# Editing an antibody Fv against an Mtc1 family protein

The target is an Mtc1 family protein from Actinomycetes: MAWTWRFEKSDGTETEPALTPDEFTTQGDAESWIGEFWKELLEGGAEQVTLFEDATKIYGPMSLQAD

The starting Fv, numbered sequentially along each chain: VH: QVQLQESGPGLVKPSETLSLTCTVSGGSISSDYYRWGWIRQPPGKGLEWIGSIFYRGTAYYNPSLKSRVTISVDTSKNQFSLKMNSMTAADTAVYYCARAAFYESDNGDYVLNYYIDYWGQGTLVTVSS VL: QSALTQPPSVSGAPGQRVAISCTGSSASIGAHTYVHWYQQLPRTAPKLLIYGNNQRPSGVPDRFSGSQSGTSASLVITGLQPEDEADYFCQSYKFPGMTYVFGTGTKVTVL

Predicted complex (target, then binder):
């Protein structure tokens, strides 16, 4: 099982992230990663993120914009 | 049933460092589902989240406290800890450790959300010269 | 600061209905957010009362109910009992920042 992030513009269009994460082996590690790097991802053009376990959506999209 | 117990000194001198430990029993701290947190309450006042930690080591902090707070975990002892530097009288409060659970919606609304399902008893920390 | 706003106090006679509001910004309470409630009896630790806006944990009487609409959430106590005299806190969770945001607290007094 692998947890992965999908990076999007606010309109849902998929975008290439400023940082390319590996697959995560736990949901908690994926959350730790996004919590650490969300500002750099936002500066690099990602505006929202969605978490998947394999092909199953776990949660999102969640805005990286603080307001 | 999980239980959380705070331990540490009840009296701290101004400018010194508070060190508290939460011992988790009846369950494992090494959980992908739970997060482990510290919350404080000055006497007669409301609740303030200090920070939380995932057992693999990543912590998040209240921005107003971040510069002087460290939360850590020791999985071999089933414990997590709080250090808060530069204590002042304004930091006098009851300090709670807590377990946070991921909220799973049953209606298909998938969002990141945590709530506190267990609280420790709390320990009063007084900052006095 | 981003604390959720609650009335400082509400009161009611035994058997009456009281409601506690919890209001935040759209960043704190809005679409796809969930509000949780804690009861703190005098001189005790808080305990979970309501989670996910309206879910009651085992052991919480059905006279406690919760709801959320727009940027506001509400806790309702019907059939008010003397043992309901306590402080009540709402809480939301915020991304980005992984932040727990508590309400200012409401003291319920049973007359």
């Amino acid at each position: 099982m692998a947890w992965t992030w999908r990076f999007e513009k606010s309109d849902g269009t998929e975008t290439e992230p400023a940082l390319t994460p590996d697959e995560f082996t736990t949901q908690g590690d994926a959350e730790s990663w996004i919590g650490e790097f969300w500002k750099e991802l936002l500066e690099g053009g990602a505006e929202q993120v969605t978490l998947f376990e394999d092909a199953t959506k776990i949660y999102g999209p969640m805005s990286l914009q603080a307001d | 049933q999980v239980q959380l117990q705070e331990s540490g000194p009840g009296l701290v001198k101004p400018s010194e460092t508070l060190s508290l430990t939460c011992t988790v029993s009846g369950g494992s701290i090494s959980s992908d589902y739970y997060r482990w947190g510290w919350i404080r309450q000055p006497p007669g006042k409301g609740l303030e989240w200090i920070g939380s930690i995932f057992y693999r080591g990543t912590a998040y902090y209240n921005p107003s406290l971040k510069s002087r707070v460290t939360i850590s975990v020791d999985t071999s002892k089933n414990q997590f800890s709080l250090k808060m530097n530069s204590m002042t009288a304004a930091d006098t409060a009851v300090y709670y450790c807590a377990r946070a659970a991921f909220y799973e919606s049953d209606n298909g609304d998938y969002v990141l959300n945590y709530y506190i399902d267990y609280w420790g008893q709390g320990t009063l920390v007084t900052v006095s010269s | 600061q981003s604390a959720l706003t609650q009335p400082p106090s509400v009161s009611g006679a035994p058997g009456q209905r009281v409601a506690i509001s919890c209001t935040g910004s759209s960043a704190s309470i809005g679409a796809h957010t969930y509000v949780h409630w804690y009861q703190q009896l005098p001189r005790t630790a808080p305990k979970l009362l309501i989670y996910g806006n309206n879910q009651r944990p085992s052991g919480v009487p059905d006279r406690f109910s919760g709801s959320q609409s727009g940027t506001s959430a509400s806790l309702v106590i019907t059939g008010l009992q003397p043992e309901d005299e306590a402080d009540y806190f709402c809480q939301s969770y915020k991304f980005p920042g992984m932040t727990y945001v508590f309400g200012t607290g409401t003291k319920v007094t049973v007359l």

All structures and binding effects here are computed predictions, not measurements.

## Round 1: heavy-chain Phe54 to Leu

Heavy-chain Phe54, in CDR-H2, rests against the target's helical Gly28 and Asp29. With Leu, predicted binding drops sharply. No reliable bound arrangement emerges, so the reason is a guess: a flat ring may cover the helix better than a branched side chain.

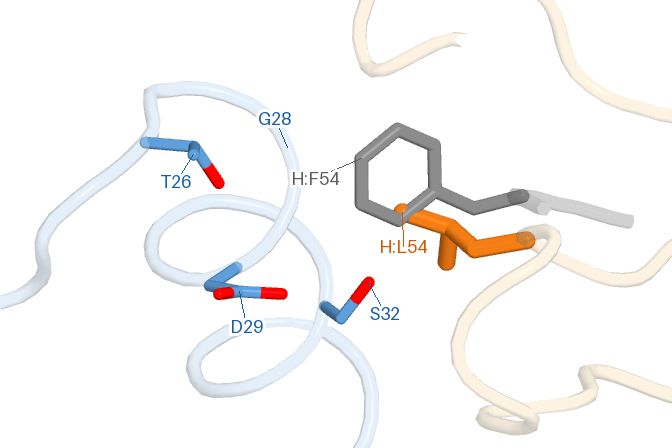
Heavy-chain Phe54 (gray) to Leu (orange), with target Thr26, Gly28, Asp29 and Ser32 (blue). The close-ups each come from a single predicted structure, whose polar contacts are dashed; the text goes by what most predictions agree on, which may be fewer bonds.

## Round 2: heavy-chain Leu112 to Trp

Heavy-chain Leu112, in CDR-H3, touches target Tyr59 and Met62. With Trp in place, the Fv is expected to bind far worse. The model cannot place it convincingly, perhaps because the indole is too bulky.

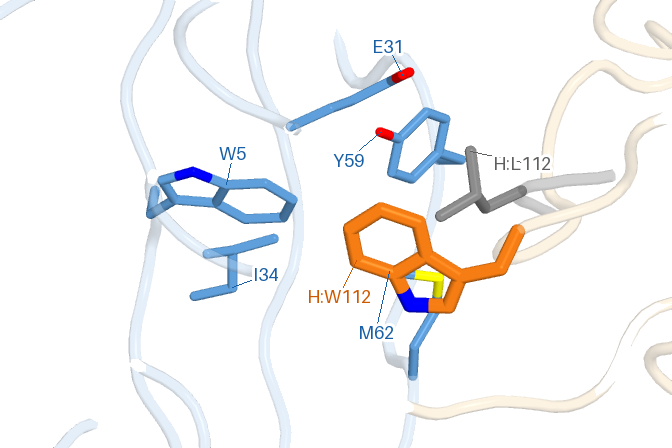
Heavy-chain Leu112 to Trp, overlaid on the incumbent's pose, with target Ile34, Tyr59 and Met62.

## Round 3: heavy-chain Arg56 to Glu

Heavy-chain Arg56, in CDR-H2, forms a salt bridge with target Asp29. From what the model says, Glu likely diminishes binding. Two carboxylates now sit close together, presumably turning attraction into repulsion.

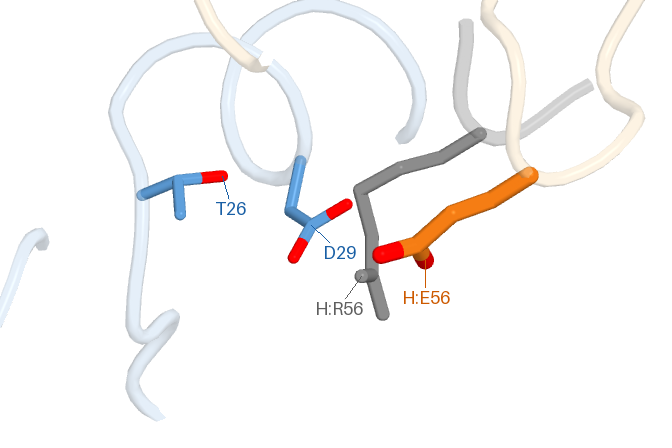
Heavy-chain Arg56 to Glu, with target Thr26 and Asp29.

## Round 4: light-chain Phe95 to Ala

Light-chain Phe95, in CDR-L3, nestles among target Ile34, Val49, Met62, Ser63 and Leu64. With Ala, computed binding falls steeply. The complex becomes uncertain, probably because a methyl group cannot fill this largely hydrophobic patch.

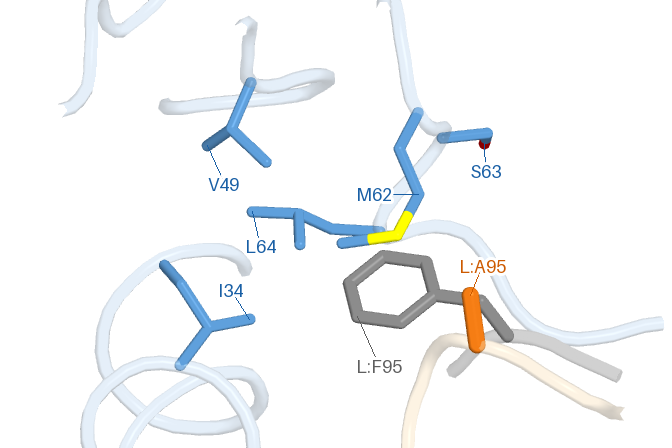
Light-chain Phe95 to Ala, with target Ile34, Val49, Met62 and Leu64.

## Round 5: heavy-chain Phe54 to Tyr

This edit adds a hydroxyl to the ring lying over target Gly28 and Asp29. With Tyr in place, the Fv is predicted to bind better and becomes the incumbent. Tyr keeps both contacts and hydrogen-bonds to target Thr26, which suggests a polar gain at no cost in packing.

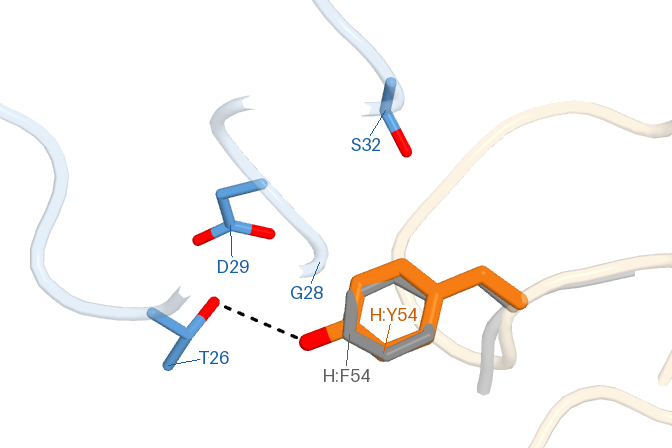
Heavy-chain Phe54 to Tyr, with target Thr26, Gly28 and Asp29.

## Round 6: heavy-chain Tyr54 to Gln and Phe102 to Ser

Heavy-chain Tyr54 engages target Thr26, Gly28 and Asp29, while Phe102, in CDR-H3, leans on target Tyr59. According to the model, the pair likely weakens binding greatly.

Gln only grazes the helix, and Ser finds no lasting partner. Heavy-chain Tyr110 also loses its backbone hydrogen bond to target Gly60, and heavy-chain Tyr114 its packing against target Glu31. Removing two rings plausibly loosens the interface, though the blame cannot be divided.

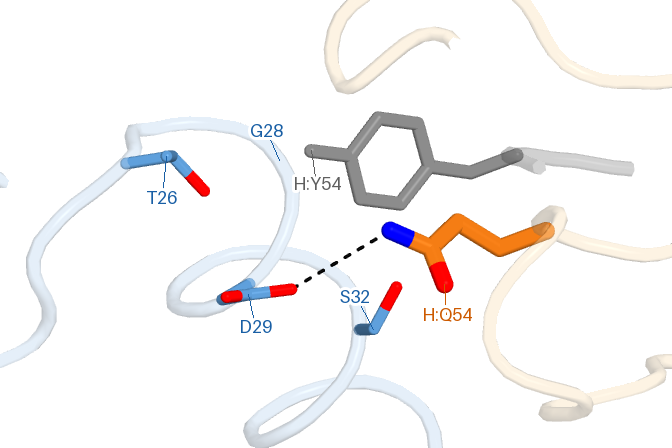
Heavy-chain Tyr54 to Gln, with target Thr26, Gly28, Asp29 and Ser32.

## Round 7: heavy-chain Leu112 to Arg

A charged side chain replaces the Leu beside target Tyr59 and Met62. Predicted binding goes down a long way. The Fv shifts, with Arg hydrogen-bonding to target Gln27. Some new packing appears, but heavy-chain Arg35 loses its salt bridge to target Glu31, and heavy-chain Asp32 and Tyr54 release target Thr26. Accommodating Arg seems to cost more than it returns.

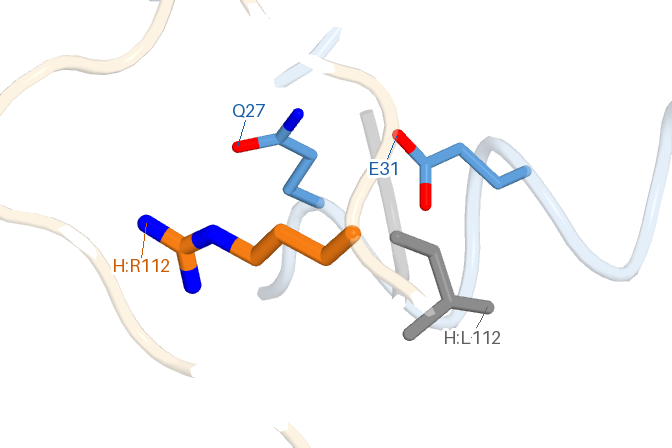
Heavy-chain Leu112 to Arg, with the incumbent overlaid on the new pose, near target Gln27 and Glu31.

## Round 8: heavy-chain Tyr114 to Phe

Heavy-chain Tyr114, in CDR-H3, lies against target Glu31 and hydrogen-bonds to it. With Phe in place, modelled binding is about the same, and the incumbent stays. Phe hardly reaches Glu31, while heavy-chain Tyr110 gains a hydrogen bond to the backbone of target Ile58, possibly compensating.

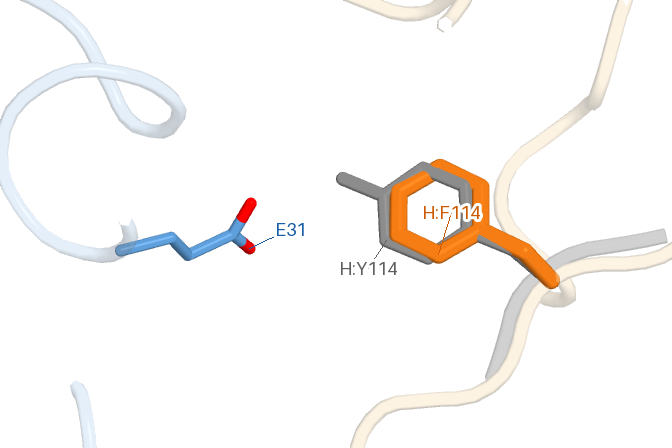
Heavy-chain Tyr114 to Phe, with target Glu31.

## Round 9: heavy-chain Leu112 to Ser

Here the residue touching target Tyr59 and Met62 becomes small and polar. The model says this likely diminishes binding severely, and it offers no trustworthy placement. Taken with Trp and Arg, this suggests the site needs both Leu's moderate size and its hydrophobicity.

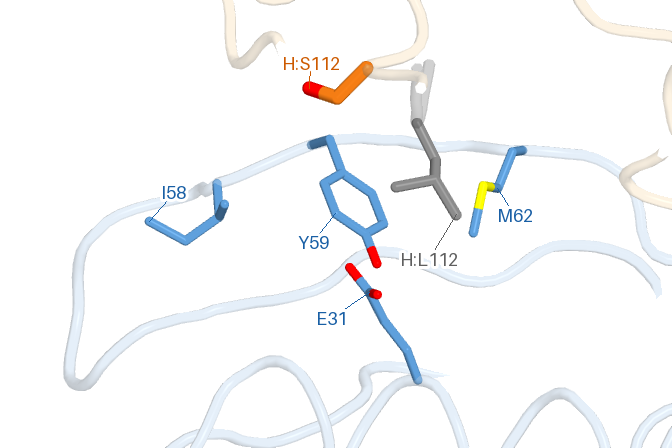
Heavy-chain Leu112 to Ser, overlaid on the incumbent's pose, with target Glu31, Tyr59 and Met62.

## Round 10: heavy-chain Gly108 to Pro

Heavy-chain Gly108, in CDR-H3, shares a backbone hydrogen bond with target Gly60. With Pro, predicted binding stays roughly put, so Gly remains. The bond survives and Pro touches target Lys57; the loop apparently tolerates stiffening without profiting from it.

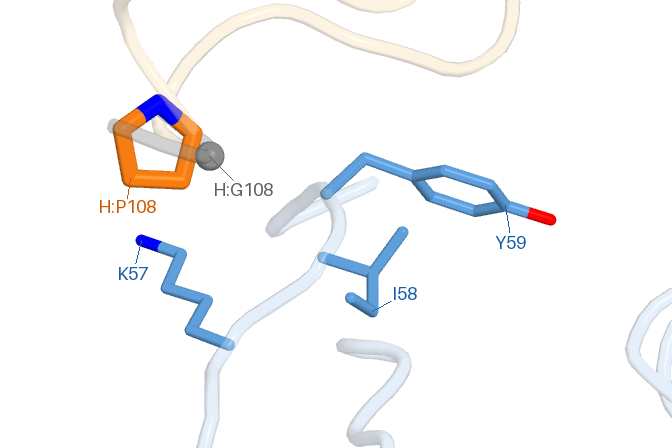
Heavy-chain Gly108 to Pro, with target Lys57, Ile58 and Tyr59.

## Round 11: heavy-chain Tyr60 to Phe

Heavy-chain Tyr60, in CDR-H2, covers target Gly35 and hydrogen-bonds to the backbone of target Ser32. With Phe in place, the Fv is expected to bind better, and the edit is kept. The ring lies against both residues, and light-chain Met98 joins it at Gly35. Dropping the hydroxyl may allow a snugger fit worth more than the bond.

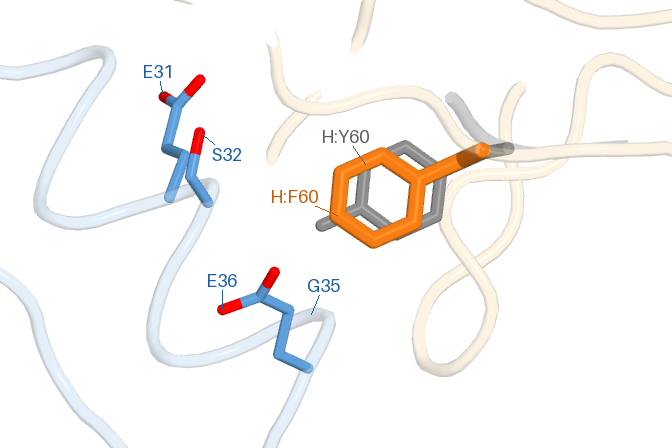
Heavy-chain Tyr60 to Phe, with target Ser32, Gly35 and Glu36.

## Round 12: heavy-chain Phe102 to Arg

The ring touching target Tyr59 gives way to a positive side chain. From what the model says, Arg likely enhances binding, making this the incumbent. It runs along target Gln27 and forms a salt bridge with target Glu31, while heavy-chain Phe60 reaches target Glu36. Charge pairing with this acidic helix is the likely benefit.

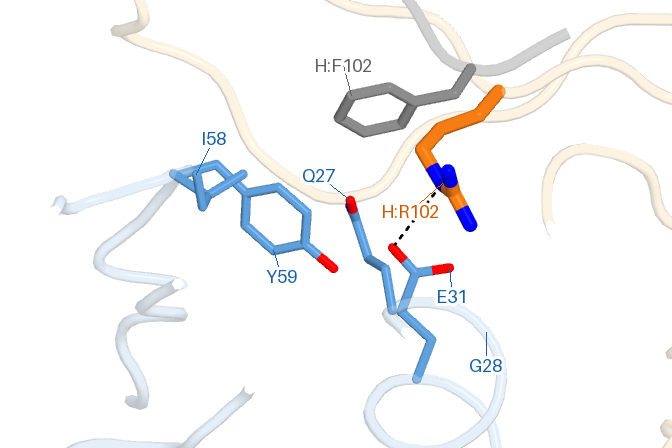
Heavy-chain Phe102 to Arg, with target Gln27, Glu31 and Tyr59.

## Round 13: heavy-chain Arg35 to His and Val111 to Leu

In the incumbent, heavy-chain Arg35, in CDR-H1, hydrogen-bonds to the target's Ser32 and Gly28 backbone. Heavy-chain Val111, in CDR-H3, touches target Met62. With both edits, computed binding goes up, and both carry forward.

His makes no consistent contact, whereas Leu spans target Tyr59, Gly60 and Met62. Heavy-chain Tyr54 switches its hydrogen bonding from target Thr26 to Asp29, and heavy-chain Tyr110 loses its backbone bond to target Gly60. Broader packing by Leu or room freed by removing Arg could explain the gain; neither edit is tested alone.

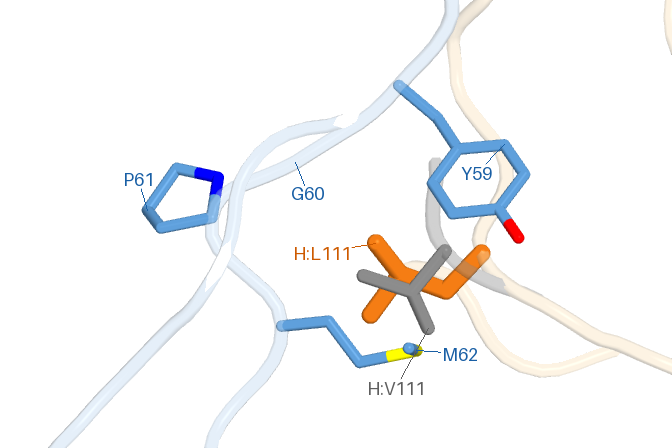
Heavy-chain Val111 to Leu, with target Tyr59, Gly60 and Met62.

## Round 14: heavy-chain Leu111 to Phe

A ring replaces the Leu lying across target Tyr59, Gly60 and Met62. With Phe in place, the Fv is predicted to bind about equally well, so Leu stays. Phe gives up target Tyr59 for Pro61, apparently an even trade.

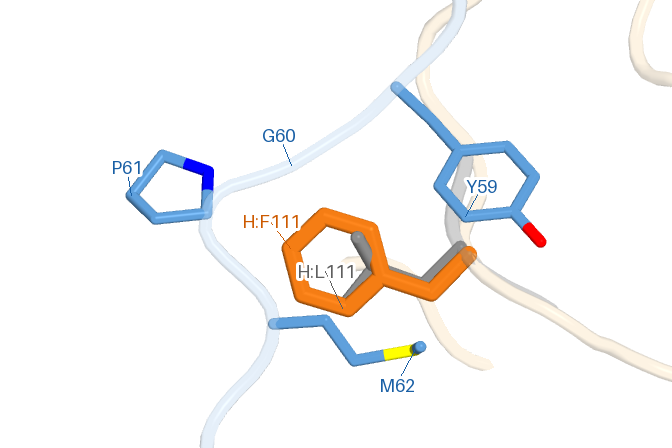
Heavy-chain Leu111 to Phe, with target Tyr59 through Met62.

## Round 15: heavy-chain Asp32 to Gly and Arg102 to Ala

Heavy-chain Asp32, in CDR-H1, touches target Thr26, and heavy-chain Arg102 engages target Gln27 and Glu31. By the model's account, these edits likely weaken binding greatly. Gly makes a backbone hydrogen bond with target Gly28, but Ala holds on to nothing, and light-chain Phe95 loses contact with target Trp38. The missing salt bridge is a natural suspect, though either edit could contribute.

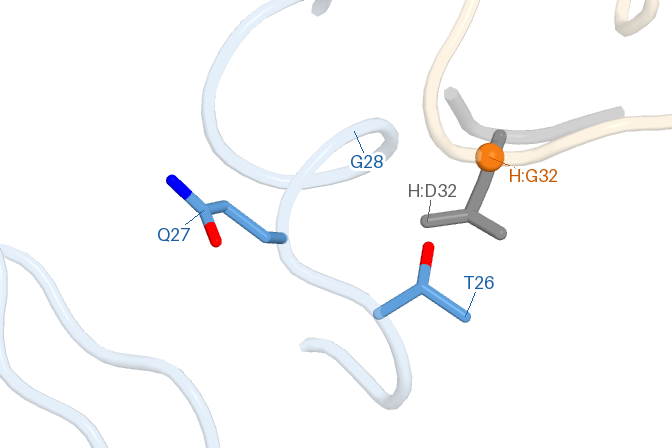
Heavy-chain Asp32 to Gly, with target Thr26, Gln27 and Gly28.

## Round 16: heavy-chain Leu111 to Trp

A still larger ring replaces the Leu on target Tyr59, Gly60 and Met62. Predicted binding holds about level, and the incumbent stands. Trp contacts target Pro61 and Met62 and hydrogen-bonds to the Pro61 backbone, while light-chain Phe95 parts from target Trp38. The gains and losses may cancel.

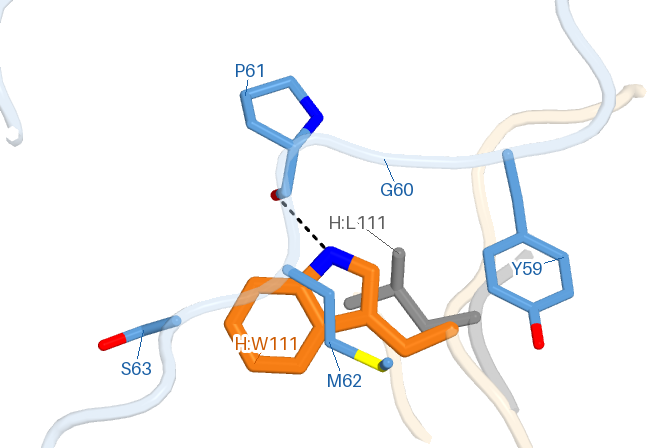
Heavy-chain Leu111 to Trp, with target Tyr59 through Ser63.

## The resulting design and what the target wants

The best design carries heavy-chain Arg35 to His, Phe54 to Tyr, Tyr60 to Phe, Phe102 to Arg and Val111 to Leu. It is predicted to bind far better than the start, with a confidently modelled interface.

Its sequence: VH: QVQLQESGPGLVKPSETLSLTCTVSGGSISSDYYHWGWIRQPPGKGLEWIGSIYYRGTAFYNPSLKSRVTISVDTSKNQFSLKMNSMTAADTAVYYCARAARYESDNGDYLLNYYIDYWGQGTLVTVSS VL: QSALTQPPSVSGAPGQRVAISCTGSSASIGAHTYVHWYQQLPRTAPKLLIYGNNQRPSGVPDRFSGSQSGTSASLVITGLQPEDEADYFCQSYKFPGMTYVFGTGTKVTVL

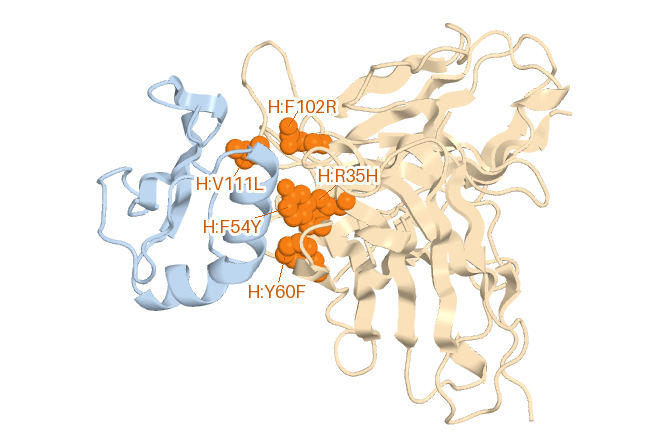
The final complex, with the target pale blue, the Fv pale orange and the edited side chains as orange spheres.

Along the target's acidic helix, the predictions favor Arg at heavy-chain 56 and 102, facing target Asp29 and Glu31. They also favor rings over the helix's glycines: Tyr at heavy-chain 54, where the hydroxyl finds partners, and Phe at heavy-chain 60.

Around target Met62, they favor hydrophobic side chains: Phe at light-chain 95 and Leu at heavy-chain 112. Heavy-chain 111 is more forgiving, accepting Leu, Phe or Trp.

The predictions argue against putting a negative charge beside target Asp29, removing the rings at heavy-chain 54 or light-chain 95, and making heavy-chain 112 bulky, charged, or small and polar.